Interviewer: What is the target, and where does the binder sit?

Designer: It is C176_11464, a putative metal-dependent hydrolase from Bacillales, possibly just one domain of it. The site combines helices rich in histidine and aromatic residues, short strands and several charged loops.

Interviewer: The target sequence is: MMNERFPIGEFVCTEHISTEEIKSWENEIRTLPIRLKDVVNHLTDEALENTYREGSWTIRQIVHHIADSHMNAYIRFKLALTEETPTIKPYSEDKWAELPDSKLPIATSLKIIESLHERWIYLIENLTDEQLKRTFIHPDSGAVSLEKNIGIYAWHGNHHLAHIKNALK

The starting 70-residue minibinder is: QFPPDDHDDERYAYIASKARSVLREARRAEDDGERRRIAAKLRRLARQILRFGDYELASEIRRAIEELLR

Predicted starting complex, target first:
């Protein structure tokens, strides 16, 4: 159960996050739109309804979820850069995935992800080390630094890409 | 039973990451007040971690609480 749910394991990072780790995570975020498109852009409507385990989201839901998730993350990133330790509002991932726009063709969310990641990476590349230490408050977990947040979403993109690939086996 | 779907994995990433950070703080804590405060954080996190079915991390957290409180 945990292996199917977490096919690349959970996100783990050390207390000190190195410049090399941040650059590696940055590259994973930069390349996700292309890597995702390569896997899903040719799929039929039928294949998009595949799941990677009984009861999981479909590939269609996962693609739309990545867009929803990374929009939220991008906004939290900018809030932390422009406000002093703001509290963010988490969203209900499961309820969002059940909304009617999650039934749309995946091209809509692929376009969002592509444009969003272009802006996101440009922003990250232009931040100082001091700016990367800025935080926001997640109600469930407390303070989260921007440098840790980069790692979380590098993992999150890879995590769901692995789910999609497993749904195609 | 168990969670029906994978729709809270992002939230779990935040929670698990926090738990590991607090476990690192616990290893450094020497003051009794700090140790009690950290133990309280760990108890809340352990309950959340158990809901996701990560029994291994939950056990690690419980052992850390025992060490903090001796």
């Amino acid at each position: 159960m945990m292996n199917e749910r977490f096919p690349i394991g959970e996100f783990v990072c050390t207390e000190h996050i190195s410049t090399e780790e941040i650059k590696s995570w940055e590259n994973e975020i930069r390349t996700l739109p292309i890597r995702l498109k390569d896997v899903v852009n040719h799929l039929t409507d039928e294949a998009l309804e595949n799941t990677y385990r009984e009861g999981s989201w479909t590939i269609r839901q996962i693609v739309h979820h990545i867009a929803d998730s990374h929009m939220n993350a991008y906004i939290r990133f900018k809030l932390a850069l422009t406000e002093e330790t703001p509290t963010i509002k988490p969203y209900s991932e499961d309820k969002w995935a059940e909304l009617p726009d999650s039934k749309l063709p995946i091209a809509t969310s692929l376009k969002i992800i592509e444009s969003l990641h272009e802006r996101w990476i440009y922003l990250i590349e232009n931040l100082t080390d001091e700016q990367l230490k800025r935080t926001f408050i997640h109600p469930d977990s407390g303070a989260v630094s921007l440098e840790k947040n980069i790692g979380i979403y590098a993992w999150h993109g890879n995590h769901h890409l692995a789910h999609i690939k497993n749904a195609l086996k | 039973q168990f969670p029906p779907d994978d729709h809270d994995d992002e939230r779990y990433a935040y929670i698990a990451s926090k738990a590991r950070s607090v476990l690192r703080e616990a290893r450094r804590a020497e003051d009794d007040g700090e140790r009690r405060r950290i133990a309280a954080k760990l108890r809340r996190l352990a309950r959340q971690i158990l809901r996701f079915g990560d029994y291994e991390l939950a056990s690690e957290i419980r052992r850390a609480i025992e060490e903090l409180l001796r």

How much is known about the pair?

Designer: Nothing has been measured, so every structure and binding effect here is a prediction. The binder engages mainly through its first helix and the loop before it.

Interviewer: What about Y12H? In that helix, binder Tyr12 rests against target Phe6.

Designer: The predicted effect is positive, making this the best design so far. His12 keeps the Phe6 contact and adds one with target Glu10. A smaller polar ring may suit this partly aromatic, partly acidic spot.

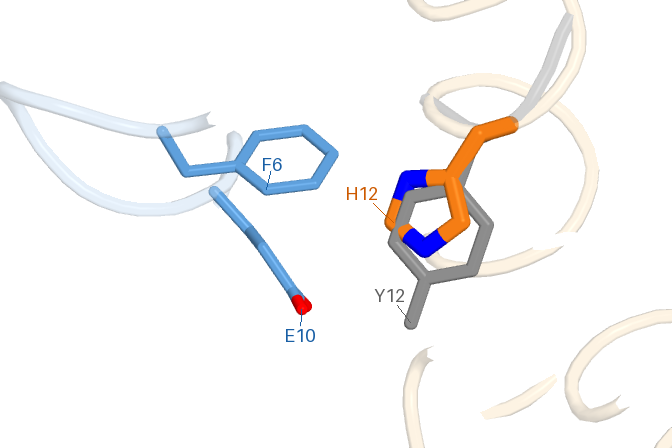
Y12H beside target Phe6 and Glu10, with the old side chain gray, the new one orange and target residues blue. Here and below, any dashes link polar atoms that lie close in one sampled model; the description keeps to bonds found in a majority of the models.

Interviewer: And E10Q/Y14H? Binder Glu10 bonds with target Ser69, Arg76, Tyr91 and Tyr153. Binder Tyr14 hydrogen-bonds to target Arg76, Asn149 and Tyr153, nestling among Phe136, His138, Val144 and Ile152.

Designer: This variant is expected to be a much weaker binder, and no reliable placement emerges. Removing a charge and shortening a ring probably disturbs a central network, though either could be responsible.

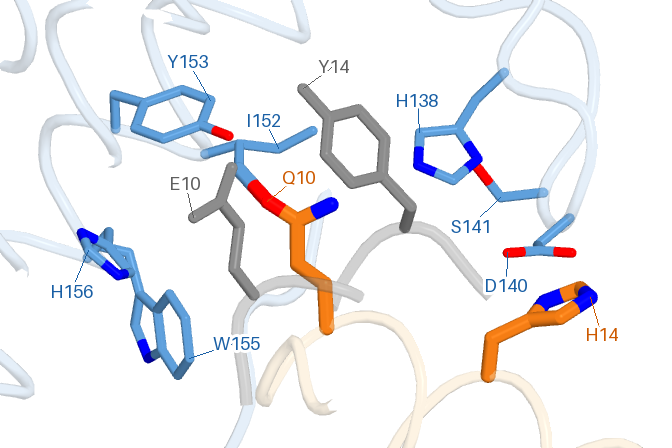
E10Q/Y14H near target His138, Ile152, Tyr153 and His156.

Interviewer: What happens with D8E/D9S? Binder Asp8 lies by target Glu93 and Asp94, while Asp9 forms a salt bridge with target Arg5 and a hydrogen bond with His159.

Designer: The calculation strongly disfavors it, leaving the binder's position uncertain. Serine cannot make that salt bridge, and a longer acid may sit poorly among the target's acids.

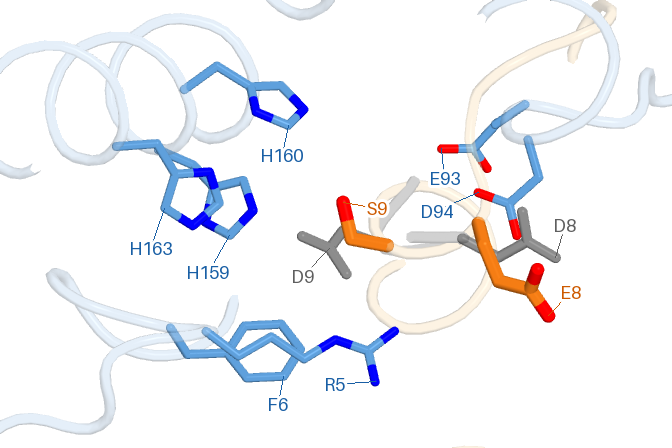
D8E/D9S laid onto the earlier pose, near target Arg5, Glu93, Asp94 and His159.

Interviewer: How about S21E/Q48I? Binder Ser21 has no lasting contact, and Gln48, in the second helix, only grazes target Asp140.

Designer: It is expected to be a stronger binder, so both substitutions carry forward. Glu21 reaches target Lys148 in a salt bridge, while Ile48 still just brushes Asp140. The charge pair is the likelier cause, but it isn't tested alone.

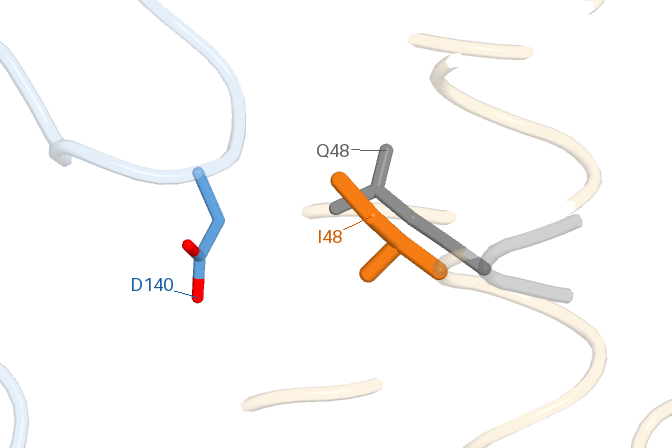
Q48I beside target Asp140.

Interviewer: Consider D8E/F52Y. Binder Asp8 now hydrogen-bonds to the backbone of target Glu93 and Asp94, and binder Phe52 uses its backbone to bond with target Arg5.

Designer: The predicted effect is strongly negative. Glu8 keeps a backbone bond to Asp94 but lies near its charge, and Tyr52 loses steady contact. Binder Asp9 and Glu10 also lose their salt bridges to target Arg5 and Arg76, suggesting the disturbance spreads along the helix.

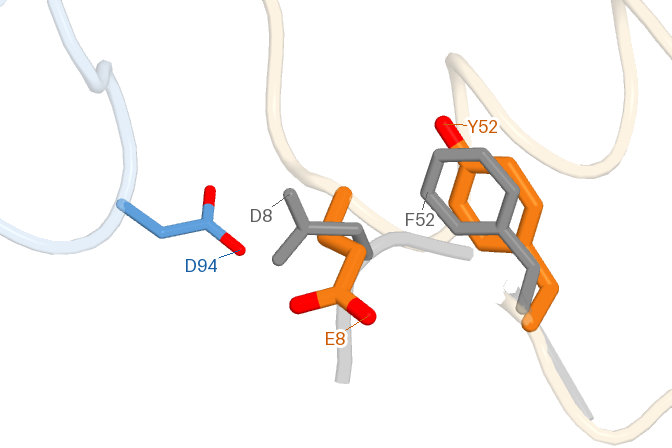
D8E/F52Y near target Asp94, with the old binder laid onto the new pose.

Interviewer: And D8Y/L45S? That replaces the same aspartate, plus binder Leu45, which skims target Asp140.

Designer: It is heavily disfavored by the calculation, with no trustworthy docking. Aspartate often stabilizes a helix's first turn, which tyrosine does less well, and losing leucine might loosen the binder's own packing.

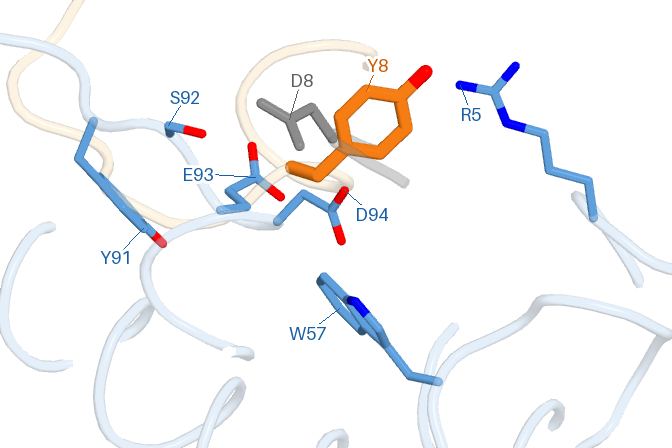
D8Y laid onto the earlier pose, near target Trp57, Glu93 and Asp94.

Interviewer: What of D8S/D9N? Those binder aspartates contact the backbone of target Glu93, and Asp9 also holds Arg5 and His159.

Designer: A far weaker binder is expected, again without a settled pose. Both replacements can hydrogen-bond, so the missing charges may matter, especially opposite Arg5.

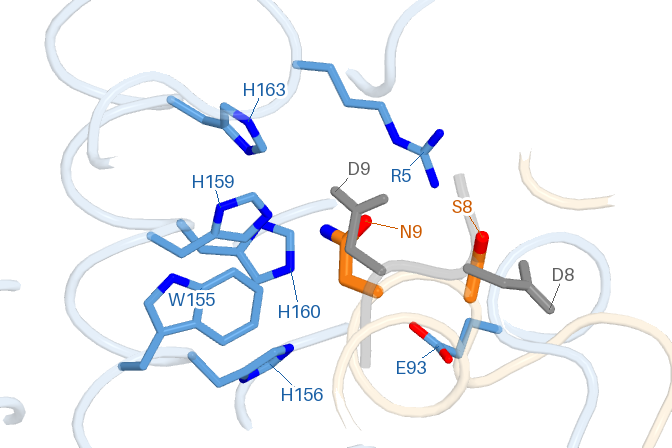
D8S/D9N laid onto the earlier pose, near target Arg5, Glu93 and His159.

Interviewer: Take D5S/H7G/F52L/G53R. Binder Asp5 and Gly53 lie at the fringe of target Arg5, and Phe52 bonds to it through the backbone. Binder His7 touches target Gly55, Trp57 and Asp94.

Designer: This is favored by the calculation and becomes the best design so far. Ser5 and the Gly7 backbone hydrogen-bond to Asp94. Binder Leu52 keeps its backbone bond, and binder Arg53 remains peripheral. Less negative charge and a more pliable loop may help, but no substitution can be singled out.

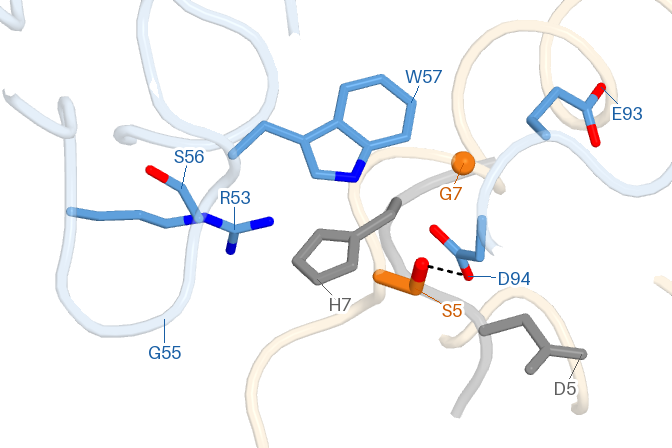
D5S and H7G near target Gly55, Trp57 and Asp94.

Interviewer: What does V22L do? Binder Val22, in the first helix, makes no consistent target contact.

Designer: The predicted effect is about neutral, and valine stays. Leucine doesn't engage the target either, which probably explains it.

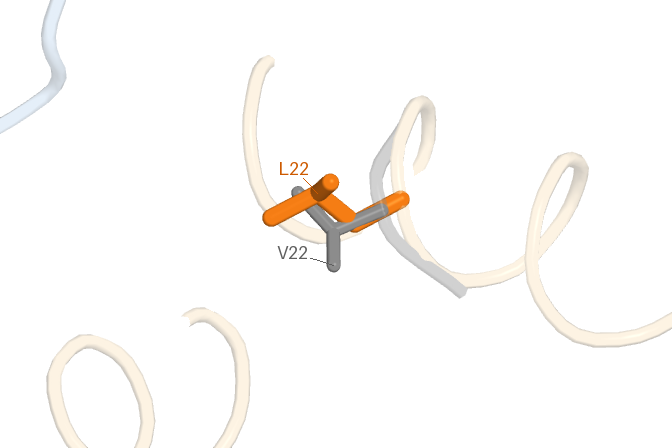
V22L, with no target residue close enough to draw.

Interviewer: And D6P/I15V? Binder Asp6 forms a salt bridge with target Arg53 and touches Tyr52, Ser56 and Trp57. Binder Ile15 leans on target Asp140 and Ser141.

Designer: The calculation favors the pair, and both are kept. Pro6 gives up the polar bonds but lies against Ser56 and Trp57, Val15 retains Asp140, and binder Asp9 gains contact with target Phe6. Proline may stiffen the loop in a useful shape, though valine could contribute too.

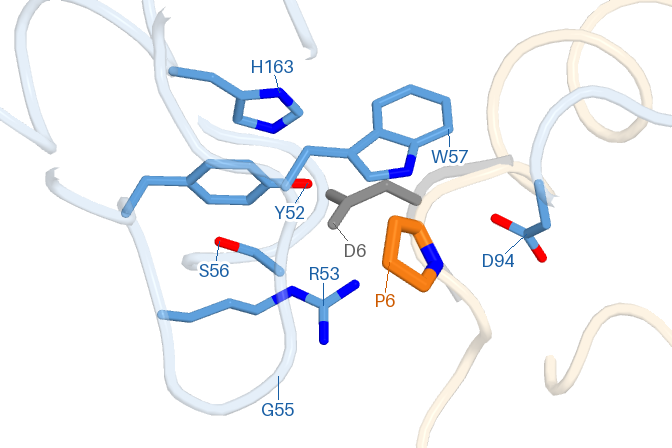
D6P near target Tyr52, Arg53, Ser56 and Trp57.

Interviewer: How does S17P/R20F fare? Binder Ser17 touches target Phe11 and hydrogen-bonds to Lys148, while Arg20 pairs with target Glu10.

Designer: It is expected to be a weaker binder. Pro17 keeps only Phe11, and Phe20 hardly reaches Glu10. The lost polar bonds could explain it, as could proline straining the middle of a helix.

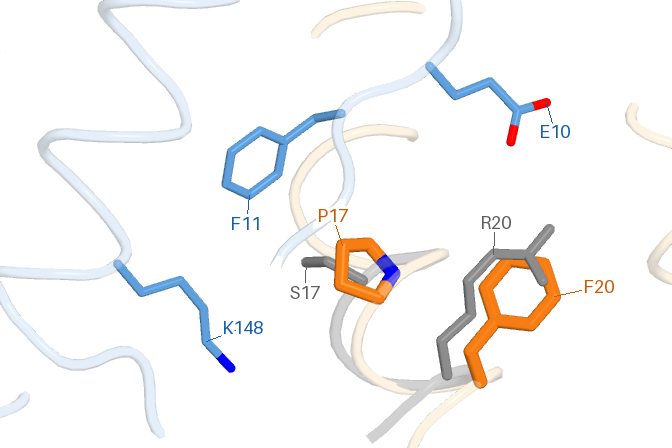
S17P/R20F near target Glu10, Phe11 and Lys148.

Interviewer: What about D9N/Y14N? Binder Asp9 contacts target Arg5, Phe6 and His159, and Tyr14 fills the pocket by target Phe136, Ile152 and Tyr153.

Designer: The predicted effect is large and negative. The binder shifts, Asn9 moves to target Trp57 and Glu93, and Asn14 only skirts Ser141, Ile152 and Tyr153. Losing both a charge pair and a large ring probably leaves the helix poorly anchored.

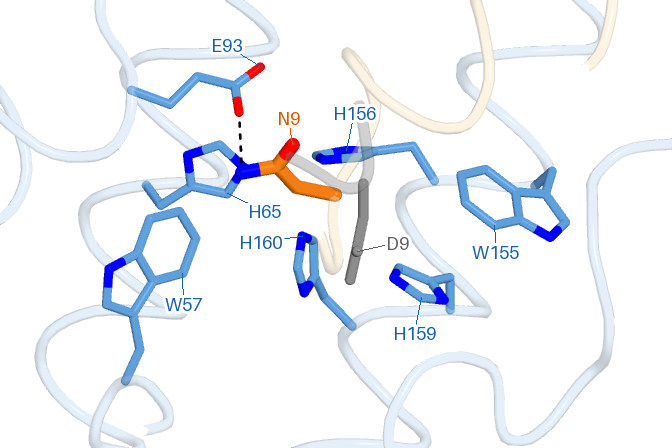
D9N near target Trp57, Glu93 and His159.

Interviewer: And E10L/V15Y? Binder Glu10 hydrogen-bonds to target Ser69, Tyr91 and Tyr153, and Val15 sits against target Asp140.

Designer: That variant is strongly disfavored by the calculation. Leu10 touches target Tyr153 and His156 but makes no hydrogen bonds, while Tyr15 adds one to the Asp140 backbone. Leaving those target hydroxyls without their partner is a plausible cost.

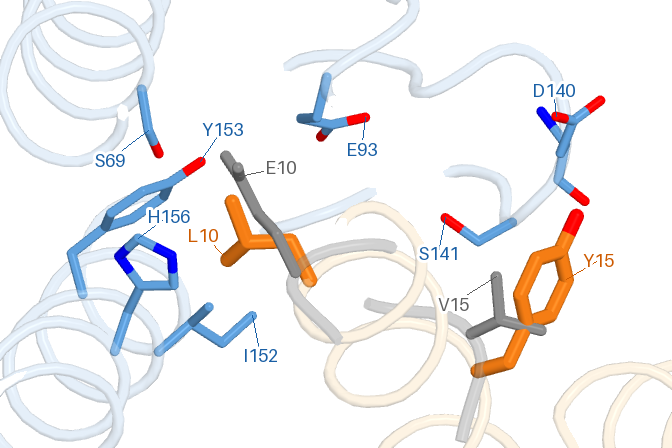
E10L/V15Y near target Ser69, Asp140, Tyr153 and His156.

Interviewer: What happens with P6E/G7K? Binder Pro6 rests on target Ser56 and Trp57, and the Gly7 backbone bonds to Asp94.

Designer: Expected binding is roughly unchanged, so proline and glycine remain. The Glu6 backbone bonds to target Arg5, and Lys7 contacts Gly55, Trp57 and Asp94. Binder Phe2 gains contacts while Arg11 loses some, so the changes may cancel.

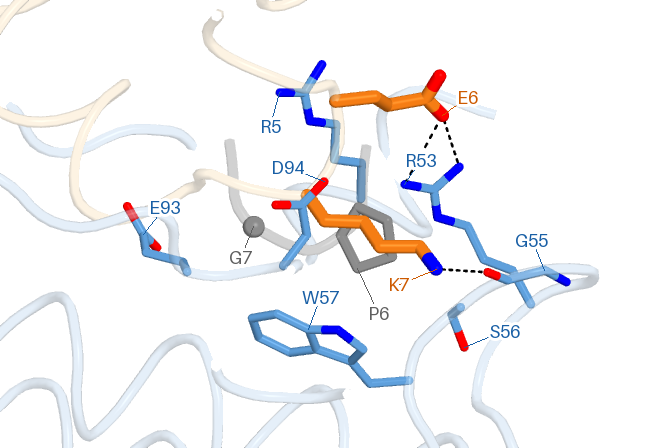
P6E/G7K near target Arg5, Gly55, Trp57 and Asp94.

Interviewer: And P4A/D8K? Binder Pro4 touches target Arg5 and makes a backbone bond to target Arg53. Binder Asp8 now just sits near the like charge of Asp94.

Designer: The predicted effect is negative. Ala4 keeps the same contacts, and Lys8 merely grazes target Arg5, Glu93 and Asp94. The contacts don't explain the drop; the binder's local shape might.

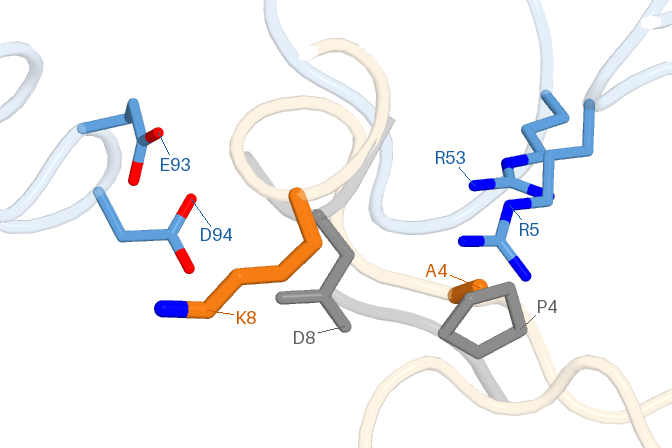
P4A/D8K near target Arg5, Arg53, Glu93 and Asp94.

Interviewer: How about E10R/L52F? Binder Glu10 holds its hydroxyl partners close to negatively charged target Glu93, and Leu52 has its backbone bond to target Arg5.

Designer: The calculation disfavors it by a wide margin. Phe52 keeps that bond, and Arg10 pairs with Glu93 and hydrogen-bonds to target His65, Tyr91, Tyr153 and His156. However, the Ser69 bond goes, and binder Tyr14 loses target Arg76. A long, positive side chain may fit badly near that arginine despite its new bonds.

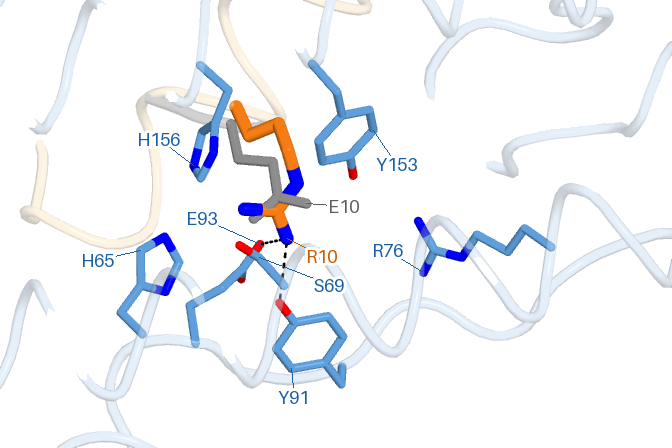
E10R near target His65, Arg76, Glu93 and Tyr153.

Interviewer: What about H12Y? Binder His12 lies against target Phe6 and Glu10.

Designer: A weaker binder is expected. Tyr12 keeps both contacts and adds a hydrogen bond to Glu10, but binder Arg11 loses its bond to target Tyr91, and binder Arg53 its bond to target Arg5. The larger ring may nudge the binder, consistent with the earlier preference for histidine.

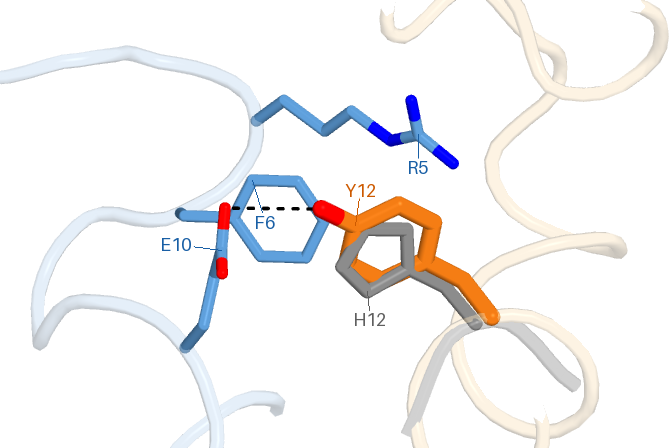
H12Y near target Arg5, Phe6 and Glu10.

Interviewer: Which design comes out best overall?

Designer: The one carrying D5S/D6P/H7G/Y12H/I15V/S21E/Q48I/F52L/G53R. It is expected to be a much stronger binder than the start, with a confidently modelled interface.

Its sequence is: QFPPSPGDDERHAYVASKAREVLREARRAEDDGERRRIAAKLRRLARIILRLRDYELASEIRRAIEELLR

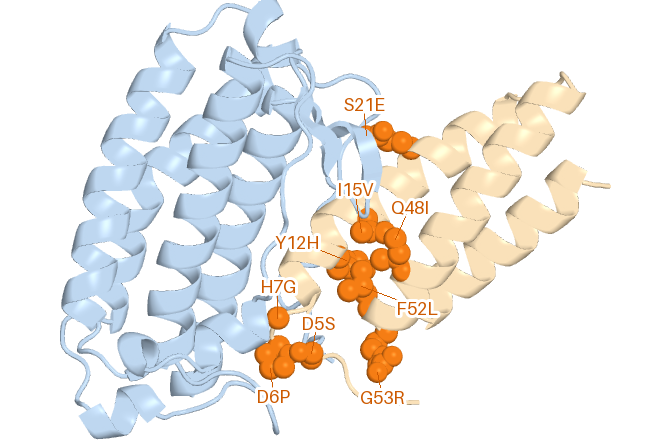
The final complex, with the target pale blue, the binder pale orange and side chains that differ from the start as orange spheres.

Interviewer: So what does this target want from a binder?

Designer: The predictions favor keeping the first helix's anchors: Asp9 facing target Arg5 and His159, Glu10 accepting hydrogen bonds from target hydroxyls, and Tyr14 supplying a large ring with a polar tip. They also favor retaining Asp8. Every variant altering these positions fares worse, although each carries another substitution too.

Around that core, they prefer histidine to tyrosine at binder position 12. They also support Ser17 and Glu21 facing target Lys148, and Arg20 facing target Glu10. Binder positions 6, 7 and 22 look more tolerant. The predictions argue against proline mid-helix, and against trading the anchors' charge or fit for extra contacts.